The binder covered a broad surface of the Chloroflexota transcriptional regulator MraZ: a partly hydrophobic helical patch, the strands and loops beside it, the N-terminal segment, and a C-terminal helical stretch mixing acidic and nonpolar side chains.

Target sequence: MAYFLGRYEYALDARGRVPVPPRYREAMARGAVLSQGSPDPCLRVYTAESFEQQAPLYTSEPATKRAGRIARHAFFTRSFEVEVDRQGRILIPGPLRTYASLEANVIVIGAGEWLEIWAPEQLEAEMKIVDEELEHTLESMEPKQ

The starting design was a 75-residue helical minibinder: SAELEALRAIERFERMLRRLMTLVPRAGRRFGRPPEELAPALQEAAVRFWRRHGPPRSEEEERAAIRRILREVLS

Predicted complex (target, then binder):
């Protein structure tokens, strides 16, 4: 399975649309799922396939138990089927733009199994954490060969 | 609650995996490993982590798990 990777800087247009990176548009052509990226202040964009692949994490507990209901609500009720339009863009509803603090500039990143849409300053804070972990690891792994 | 804590653990695992995936292009260049090899290796290591230890229970455990997984795959 191919992974979603990379970083793409885009603009949110006047209608509230964000481009899908061209290399991933075909994968999303049969339908996409837009959801809150809780607890991260971002949005996630899944293909139908990748959304289905993530579901078992959230459906392992039976719906007759409270934990199972909470997990299902976190995954399914915060997710919305969306279409990629002929220009390769996804419309982001106002409440989701507010959730992720999206304004004129957005950054789309690959997150392996899905894409994420971030406000630039929110992503900057997140990437500082990620960069620190990589640098700490590299310092502990002094290569000799 | 215990139920909310279980959800938070799932969310931390997903964030851990996403953080690893955002590192793939840069770590790949630094270690001469193509993304096509590195991404599945990191994902597989994250799944092994979950099987052996369960999902991380805190942000500190999540960050420690990231370091452990990176060392395992990149060393």
């Amino acid at each position: 399975m191919a992974y979603f990777l990379g970083r793409y800087e885009y603009a949110l247009d006047a209608r509230g649309r964000v481009p899908v990176p061209p290399r991933y548009r075909e994968a999303m052509a049969r339908g996409a799922v837009l959801s809150q990226g809780s607890p991260d202040p971002c949005l996630r964009v899944y293909t139908a396939e990748s959304f289905e692949q993530q579901a078992p994490l959230y459906t392992s507990e039976p719906a007759t138990k409270r934990a199972g209901r909470i997990a299902r609500h976190a995954f399914f009720t915060r997710s919305f089927e969306v279409e990629v339009d002929r220009q390769g863009r996804i419309l982001i509803p106002g409440p989701l733009r507010t959730y992720a603090s999206l304004e004129a500039n957005v950054i789309v990143i690959g997150a392996g199994e899905w894409l994420e849409i971030w406000a630039p300053e929110q992503l900057e804070a997140e990437m500082k954490i990620v960069d620190e972990e990589l640098e700490h690891t590299l310092e502990s792994m002094e290569p000799k060969q | 609650s215990a139920e909310l804590e279980a959800l938070r653990a799932i969310e931390r695992f997903e964030r851990m995996l996403r953080r690893l995936m955002t590192l793939v292009p840069r770590a790949g260049r630094r270690f001469g490993r193509p993304p096509e090899e590195l991404a599945p290796a990191l994902q597989e290591a994250a799944v092994r982590f979950w099987r052996r230890h369960g999902p991380p229970r805190s942000e500190e455990e999540e960050r420690a798990a990231i370091r452990r997984i990176l060392r395992e795959v990149l060393s």

All structures and outcomes here were predicted computationally, so real binding may differ. Each round edited the working design, meaning the best one so far, and was compared with it.

## Round 1: Leu7Ala

Leu7Ala ranked far lower and was discarded. Leu7, on the binder's first helix, had nestled against the target's Tyr58, Ile70 and Ala74, whereas alanine made no lasting contact. A methyl group was probably too short to fill this hydrophobic patch.

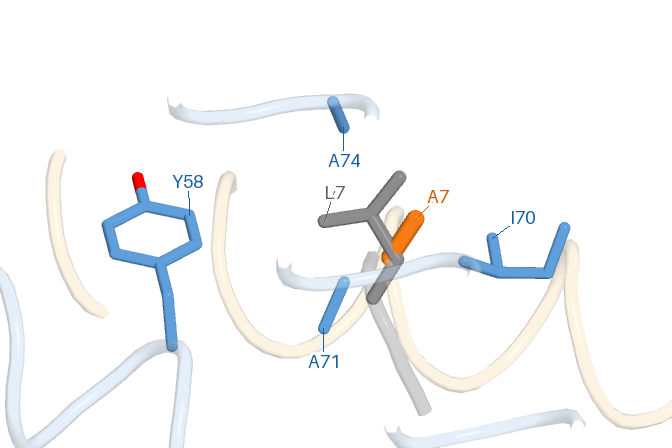
Leu7Ala, with the old side chain in gray, the new one in orange, and target residues Tyr58, Ile70, Ala71 and Ala74 in blue. The close-ups each come from a single predicted structure, whose polar contacts are dashed; the discussion ignores those that don't recur across predictions.

## Round 2: Glu11Pro and Phe31Arg

With Glu11Pro and Phe31Arg, both on the first helix, the design ranked far lower, and neither was kept. Proline only grazed target Pro39, where glutamate had packed. Arginine retained phenylalanine's contact with target Leu138 but missed Met141, and binder Glu3 let go of target Arg66 and Ala67. Proline can distort a helix and arginine is a poor match for a greasy surface, so either could have been responsible.

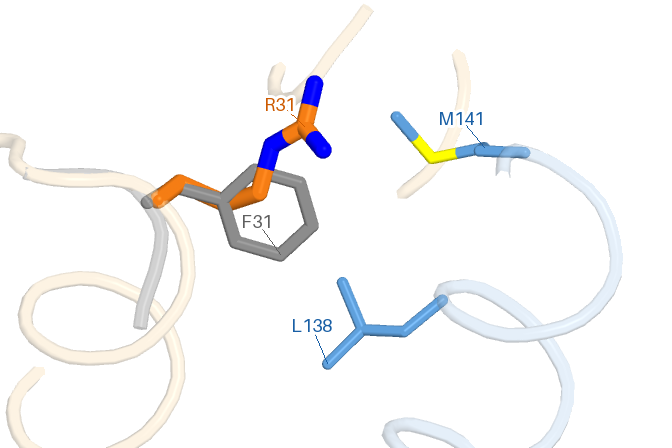
Phe31Arg beside target Leu138 and Met141, with the old binder laid onto the new pose.

## Round 3: Pro25Glu

Pro25Glu ranked higher and entered the working design. The proline had brushed target Gly6, and glutamate merely brushed Leu5 and Gly6, so contacts did not explain the gain. Replacing proline restores a backbone hydrogen-bond donor, which may have steadied the first helix.

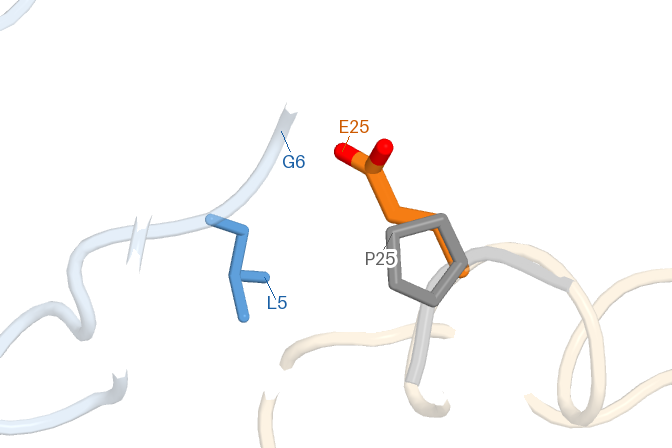
Pro25Glu beside target Leu5 and Gly6.

## Round 4: Thr22Val and Ala27Leu

Together, Thr22Val and Ala27Leu ranked higher, and both were carried forward. Valine kept threonine's contact with target Met127 and added Vall30's neighbouring hydrophobic surface, while leucine settled against target Leu134, which alanine had hardly reached. Binder Phe31 lost touch with target Met141. More nonpolar packing between the first helix and the target's C-terminal stretch plausibly helped, though neither edit was tested alone.

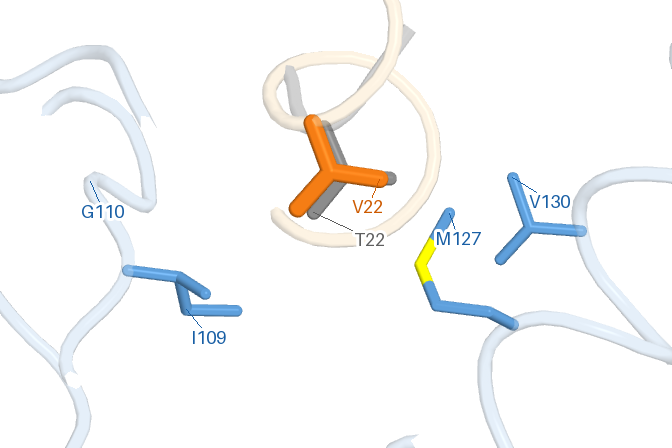
Thr22Val with target Ile109, Gly110, Met127 and Val130.

## Round 5: Glu14Arg

Glu14Arg left the ranking about level, so glutamate stayed. On the first helix, it had formed a salt bridge with target Arg44 and hydrogen bonds to Gln54 and Tyr58. Arginine put a like charge near Arg44, but kept those hydrogen bonds, added one to target Tyr46 and leaned on Gln54 and Leu57. The new contacts may have offset the repulsion.

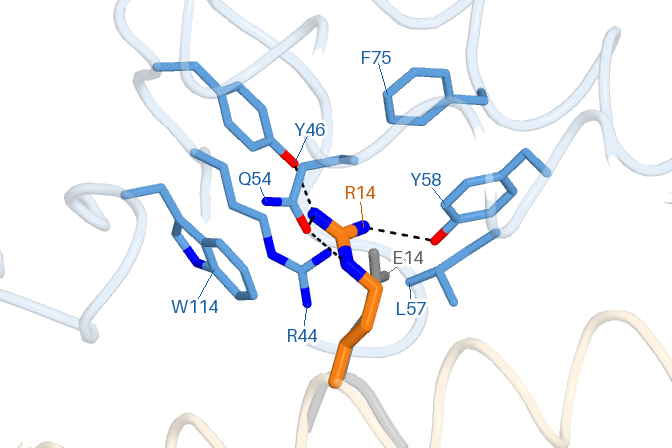
Glu14Arg among target Arg44, Tyr46, Gln54, Leu57, Tyr58 and Trp114.

## Round 6: Leu7Glu and Arg67Ala

The pair Leu7Glu and Arg67Ala ranked far lower and was dropped. Binder position 7 exchanged its hydrophobic contacts for a salt bridge with target Arg78. On the third helix, position 67 gave up a salt bridge to target Glu133 and packing against His136, touching Thr137 instead. Round 1 made the missing leucine a likely cause, although losing the arginine could also have mattered.

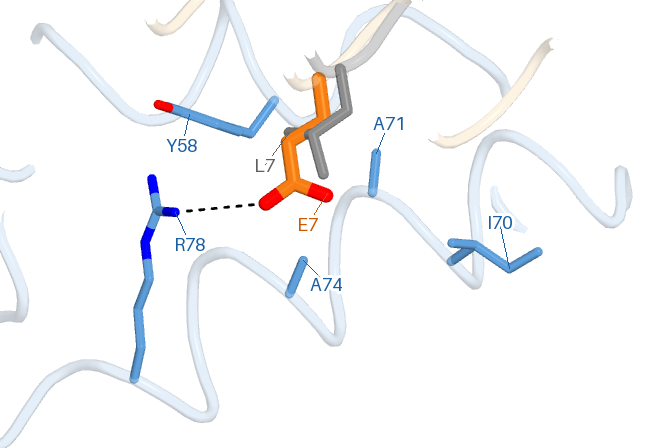
Leu7Glu with target Tyr58, Ile70, Ala74 and Arg78.

## Round 7: Met21Thr

Met21Thr ranked about the same and was not adopted. From the first helix, methionine had spanned target Tyr3, Ala111 and Gly112, while the shorter threonine reached only the last two. The contact with Tyr3 seemed dispensable here.

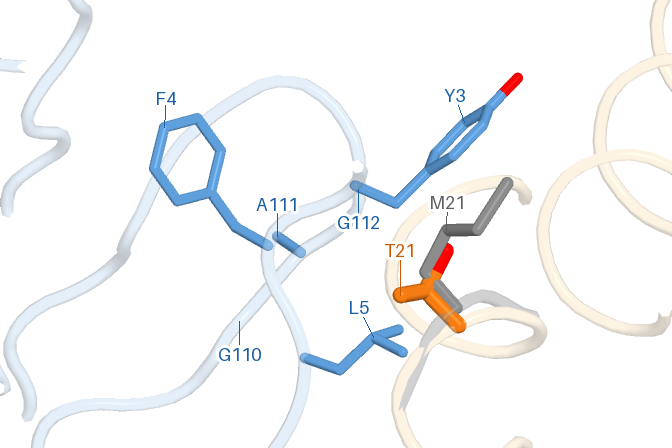
Met21Thr near target Tyr3, Leu5, Ala111 and Gly112.

## Round 8: Arg26Glu and Gln43Arg

Combining Arg26Glu with Gln43Arg made little difference to the ranking, and the working design stood. On the first helix, a salt bridge to target Asp131 became a pairing of like charges. On the second, arginine replaced glutamine's hydrogen bonds to target Tyr3 and Glu113 with a salt bridge to Glu113, while still resting on Tyr3. The effects may have cancelled, or both may have been small.

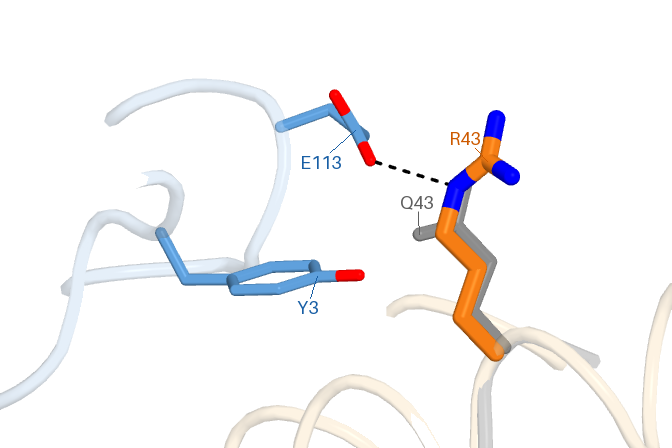
Gln43Arg beside target Tyr3 and Glu113.

## Round 9: Glu3Gln

Glu3Gln ranked roughly level and was set aside. Near the binder's N-terminus, glutamine lay against target Arg66 and Ala67 as glutamate had, but lacked the salt bridge to Arg66. That charge pair apparently contributed little.

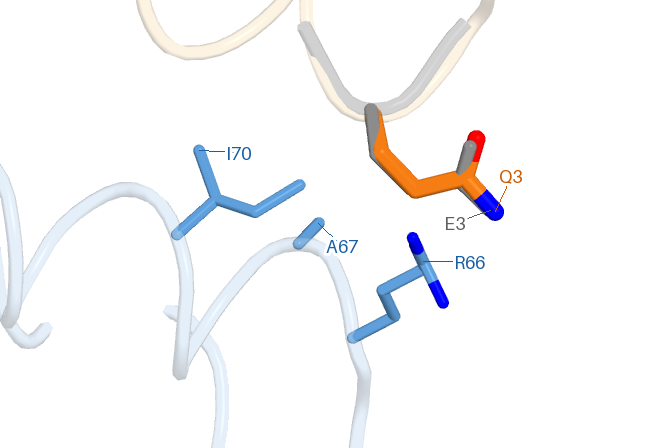
Glu3Gln with target Arg66, Ala67 and Ile70.

## Round 10: Trp50Val

The design ranked higher with Trp50Val, which was kept. Tryptophan on the second helix had touched target Leu57, whereas valine had no consistent target contact. Binder Leu4 gained packing against target Ile70, but other contacts disappeared, including a salt bridge from binder Glu11 to target Arg78. The contacts gave no clear explanation; perhaps removing the bulky ring let the helices sit more comfortably.

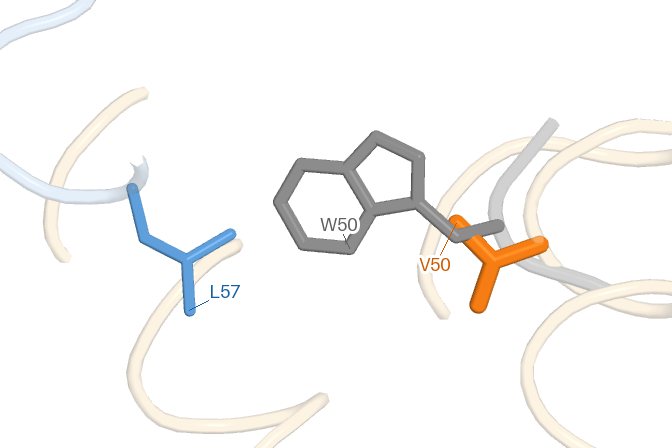
Trp50Val beside target Leu57.

## Round 11: Pro40Arg

After Pro40Arg the ranking was essentially unchanged, so proline remained. Both residues packed against target Tyr3 from the second helix. Binder Glu25 gained a salt bridge to target Arg23 while binder Met21 lost contact with Tyr3, an apparently even trade.

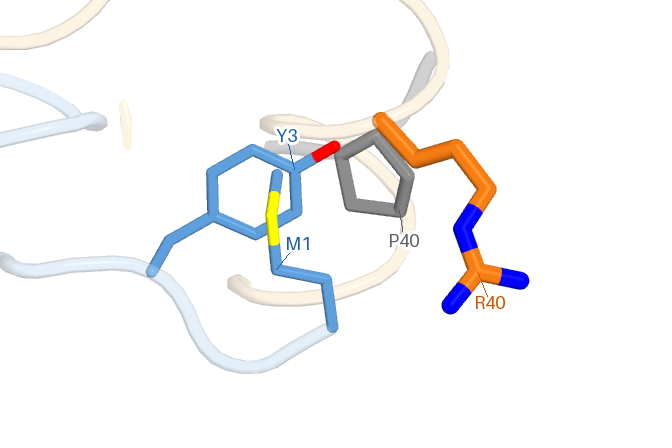
Pro40Arg with target Met1 and Tyr3.

## Round 12: Met21Thr and Ala39Leu

Paired with Ala39Leu, Met21Thr ranked lower, and both were rejected. Threonine held only target Ala111, losing Tyr3 and Gly112, and binder Val24 came off target Leu5. Leucine on the second helix touched target Tyr3 just as alanine had. Since Met21Thr alone had been neutral, the larger leucine or the combination may have disturbed this corner, although the working design had also changed since that test.

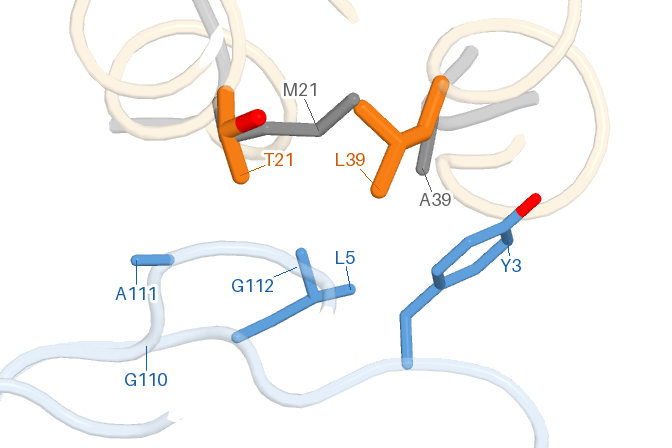
Met21Thr and Ala39Leu near target Tyr3, Leu5, Ala111 and Gly112.

## Round 13: Pro40Leu

Pro40Leu ranked on a par with the working design and was not retained. Leucine rested on target Tyr3 as proline had, and the salt bridge from binder Glu25 to target Arg23 appeared again. With three very different residues faring alike, position 40 looked tolerant.

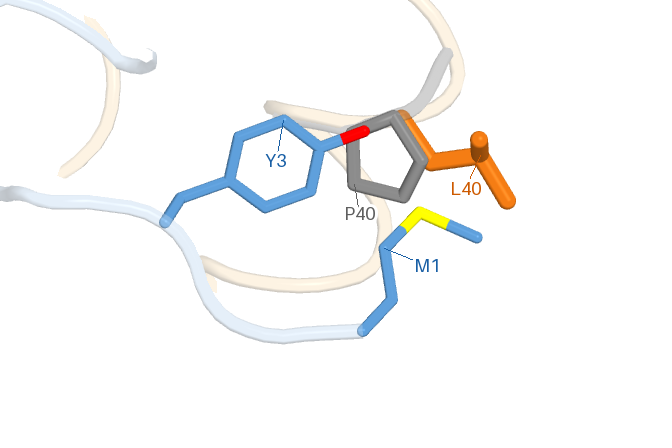
Pro40Leu with target Met1 and Tyr3.

## Round 14: Arg30Lys

Arg30Lys brought no appreciable change in rank, so arginine stayed. Late in the first helix, either residue lay against target Leu138, probably using the aliphatic stem that both side chains share.

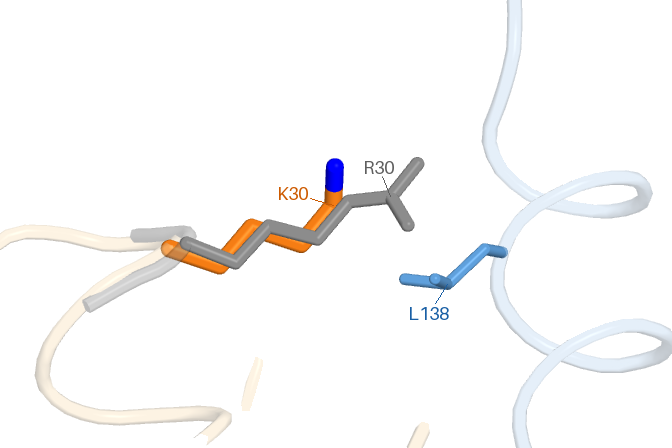
Arg30Lys beside target Leu138.

## Round 15: Val24Ile and Arg26Phe

Val24Ile plus Arg26Phe ranked lower and went no further. Isoleucine kept valine's contact with target Leu5, while phenylalanine traded the salt bridge to target Asp131 for packing against Leu134. Along the same helix, binder Arg18, Arg19 and Met21 lost packing against target Trp118, Glu126 and Tyr3, respectively. The new side chains may have shifted the helix, but their effects could not be separated.

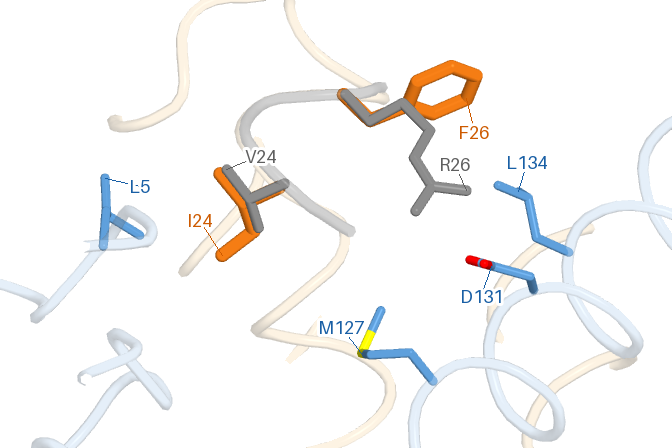
Arg26Phe and Val24Ile with target Leu5, Met127, Asp131 and Leu134.

## Round 16: Glu25Tyr

Glu25Tyr ranked much the same, leaving glutamate in place. Tyrosine packed against target Leu5 and Gly6, which glutamate had only skimmed. That closer contact brought no benefit fitted the idea that the gain in round 3 came from removing proline.

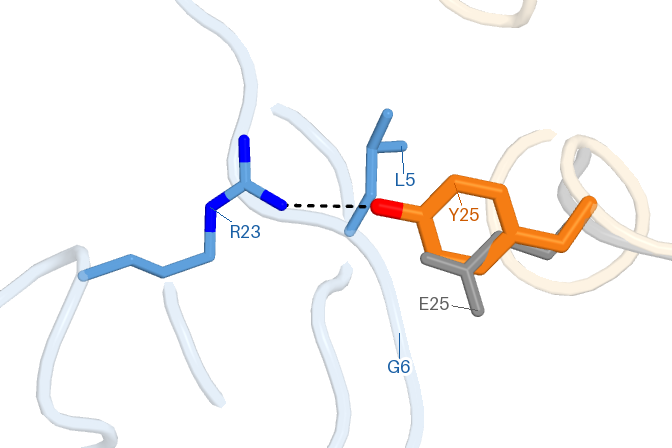
Glu25Tyr near target Leu5, Gly6 and Arg23.

## The best design

The working design from round 10 was the best overall. It carried Thr22Val, Pro25Glu, Ala27Leu and Trp50Val, ranked far higher than the start, and had a confidently predicted interface.

Final sequence: SAELEALRAIERFERMLRRLMVLVERLGRRFGRPPEELAPALQEAAVRFVRRHGPPRSEEEERAAIRRILREVLS

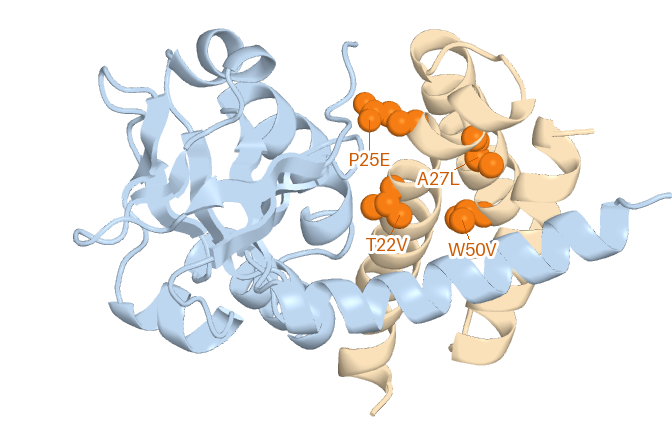
The whole final complex, with the target in pale blue, the binder in pale orange, and side chains that differ from the start as orange spheres.

## What the target wanted

The predictions favored a first helix with hydrophobic contacts at two sites. Binder Leu7 filled the patch formed by target Tyr58, Ile70 and Ala74. Farther along, Val22 and Leu27, which helped as a pair, joined Leu23 in facing target Met127, Val130 and Leu134.

Between those sites, binder position 14 suited a long hydrogen-bonding side chain of either charge, and Arg18 and Arg19 met the target's acidic Asp40, Glu116 and Glu126. On the third helix, Arg63 and Arg67 paired with target Glu133, while Leu70 and Leu74 covered target Leu134 and Met141. These arginines and third-helix leucines were never edited alone, so their value was inferred from modelled contacts.

Binder positions 3, 30 and 40 tolerated the replacements tried. The predictions preferred a non-proline residue at 25 and valine over tryptophan at 50. They disfavored Glu11Pro with Phe31Arg, Met21Thr with Ala39Leu, and Val24Ile with Arg26Phe, each only as a pair. The clearest single thing to avoid was losing the large hydrophobic side chain at binder position 7.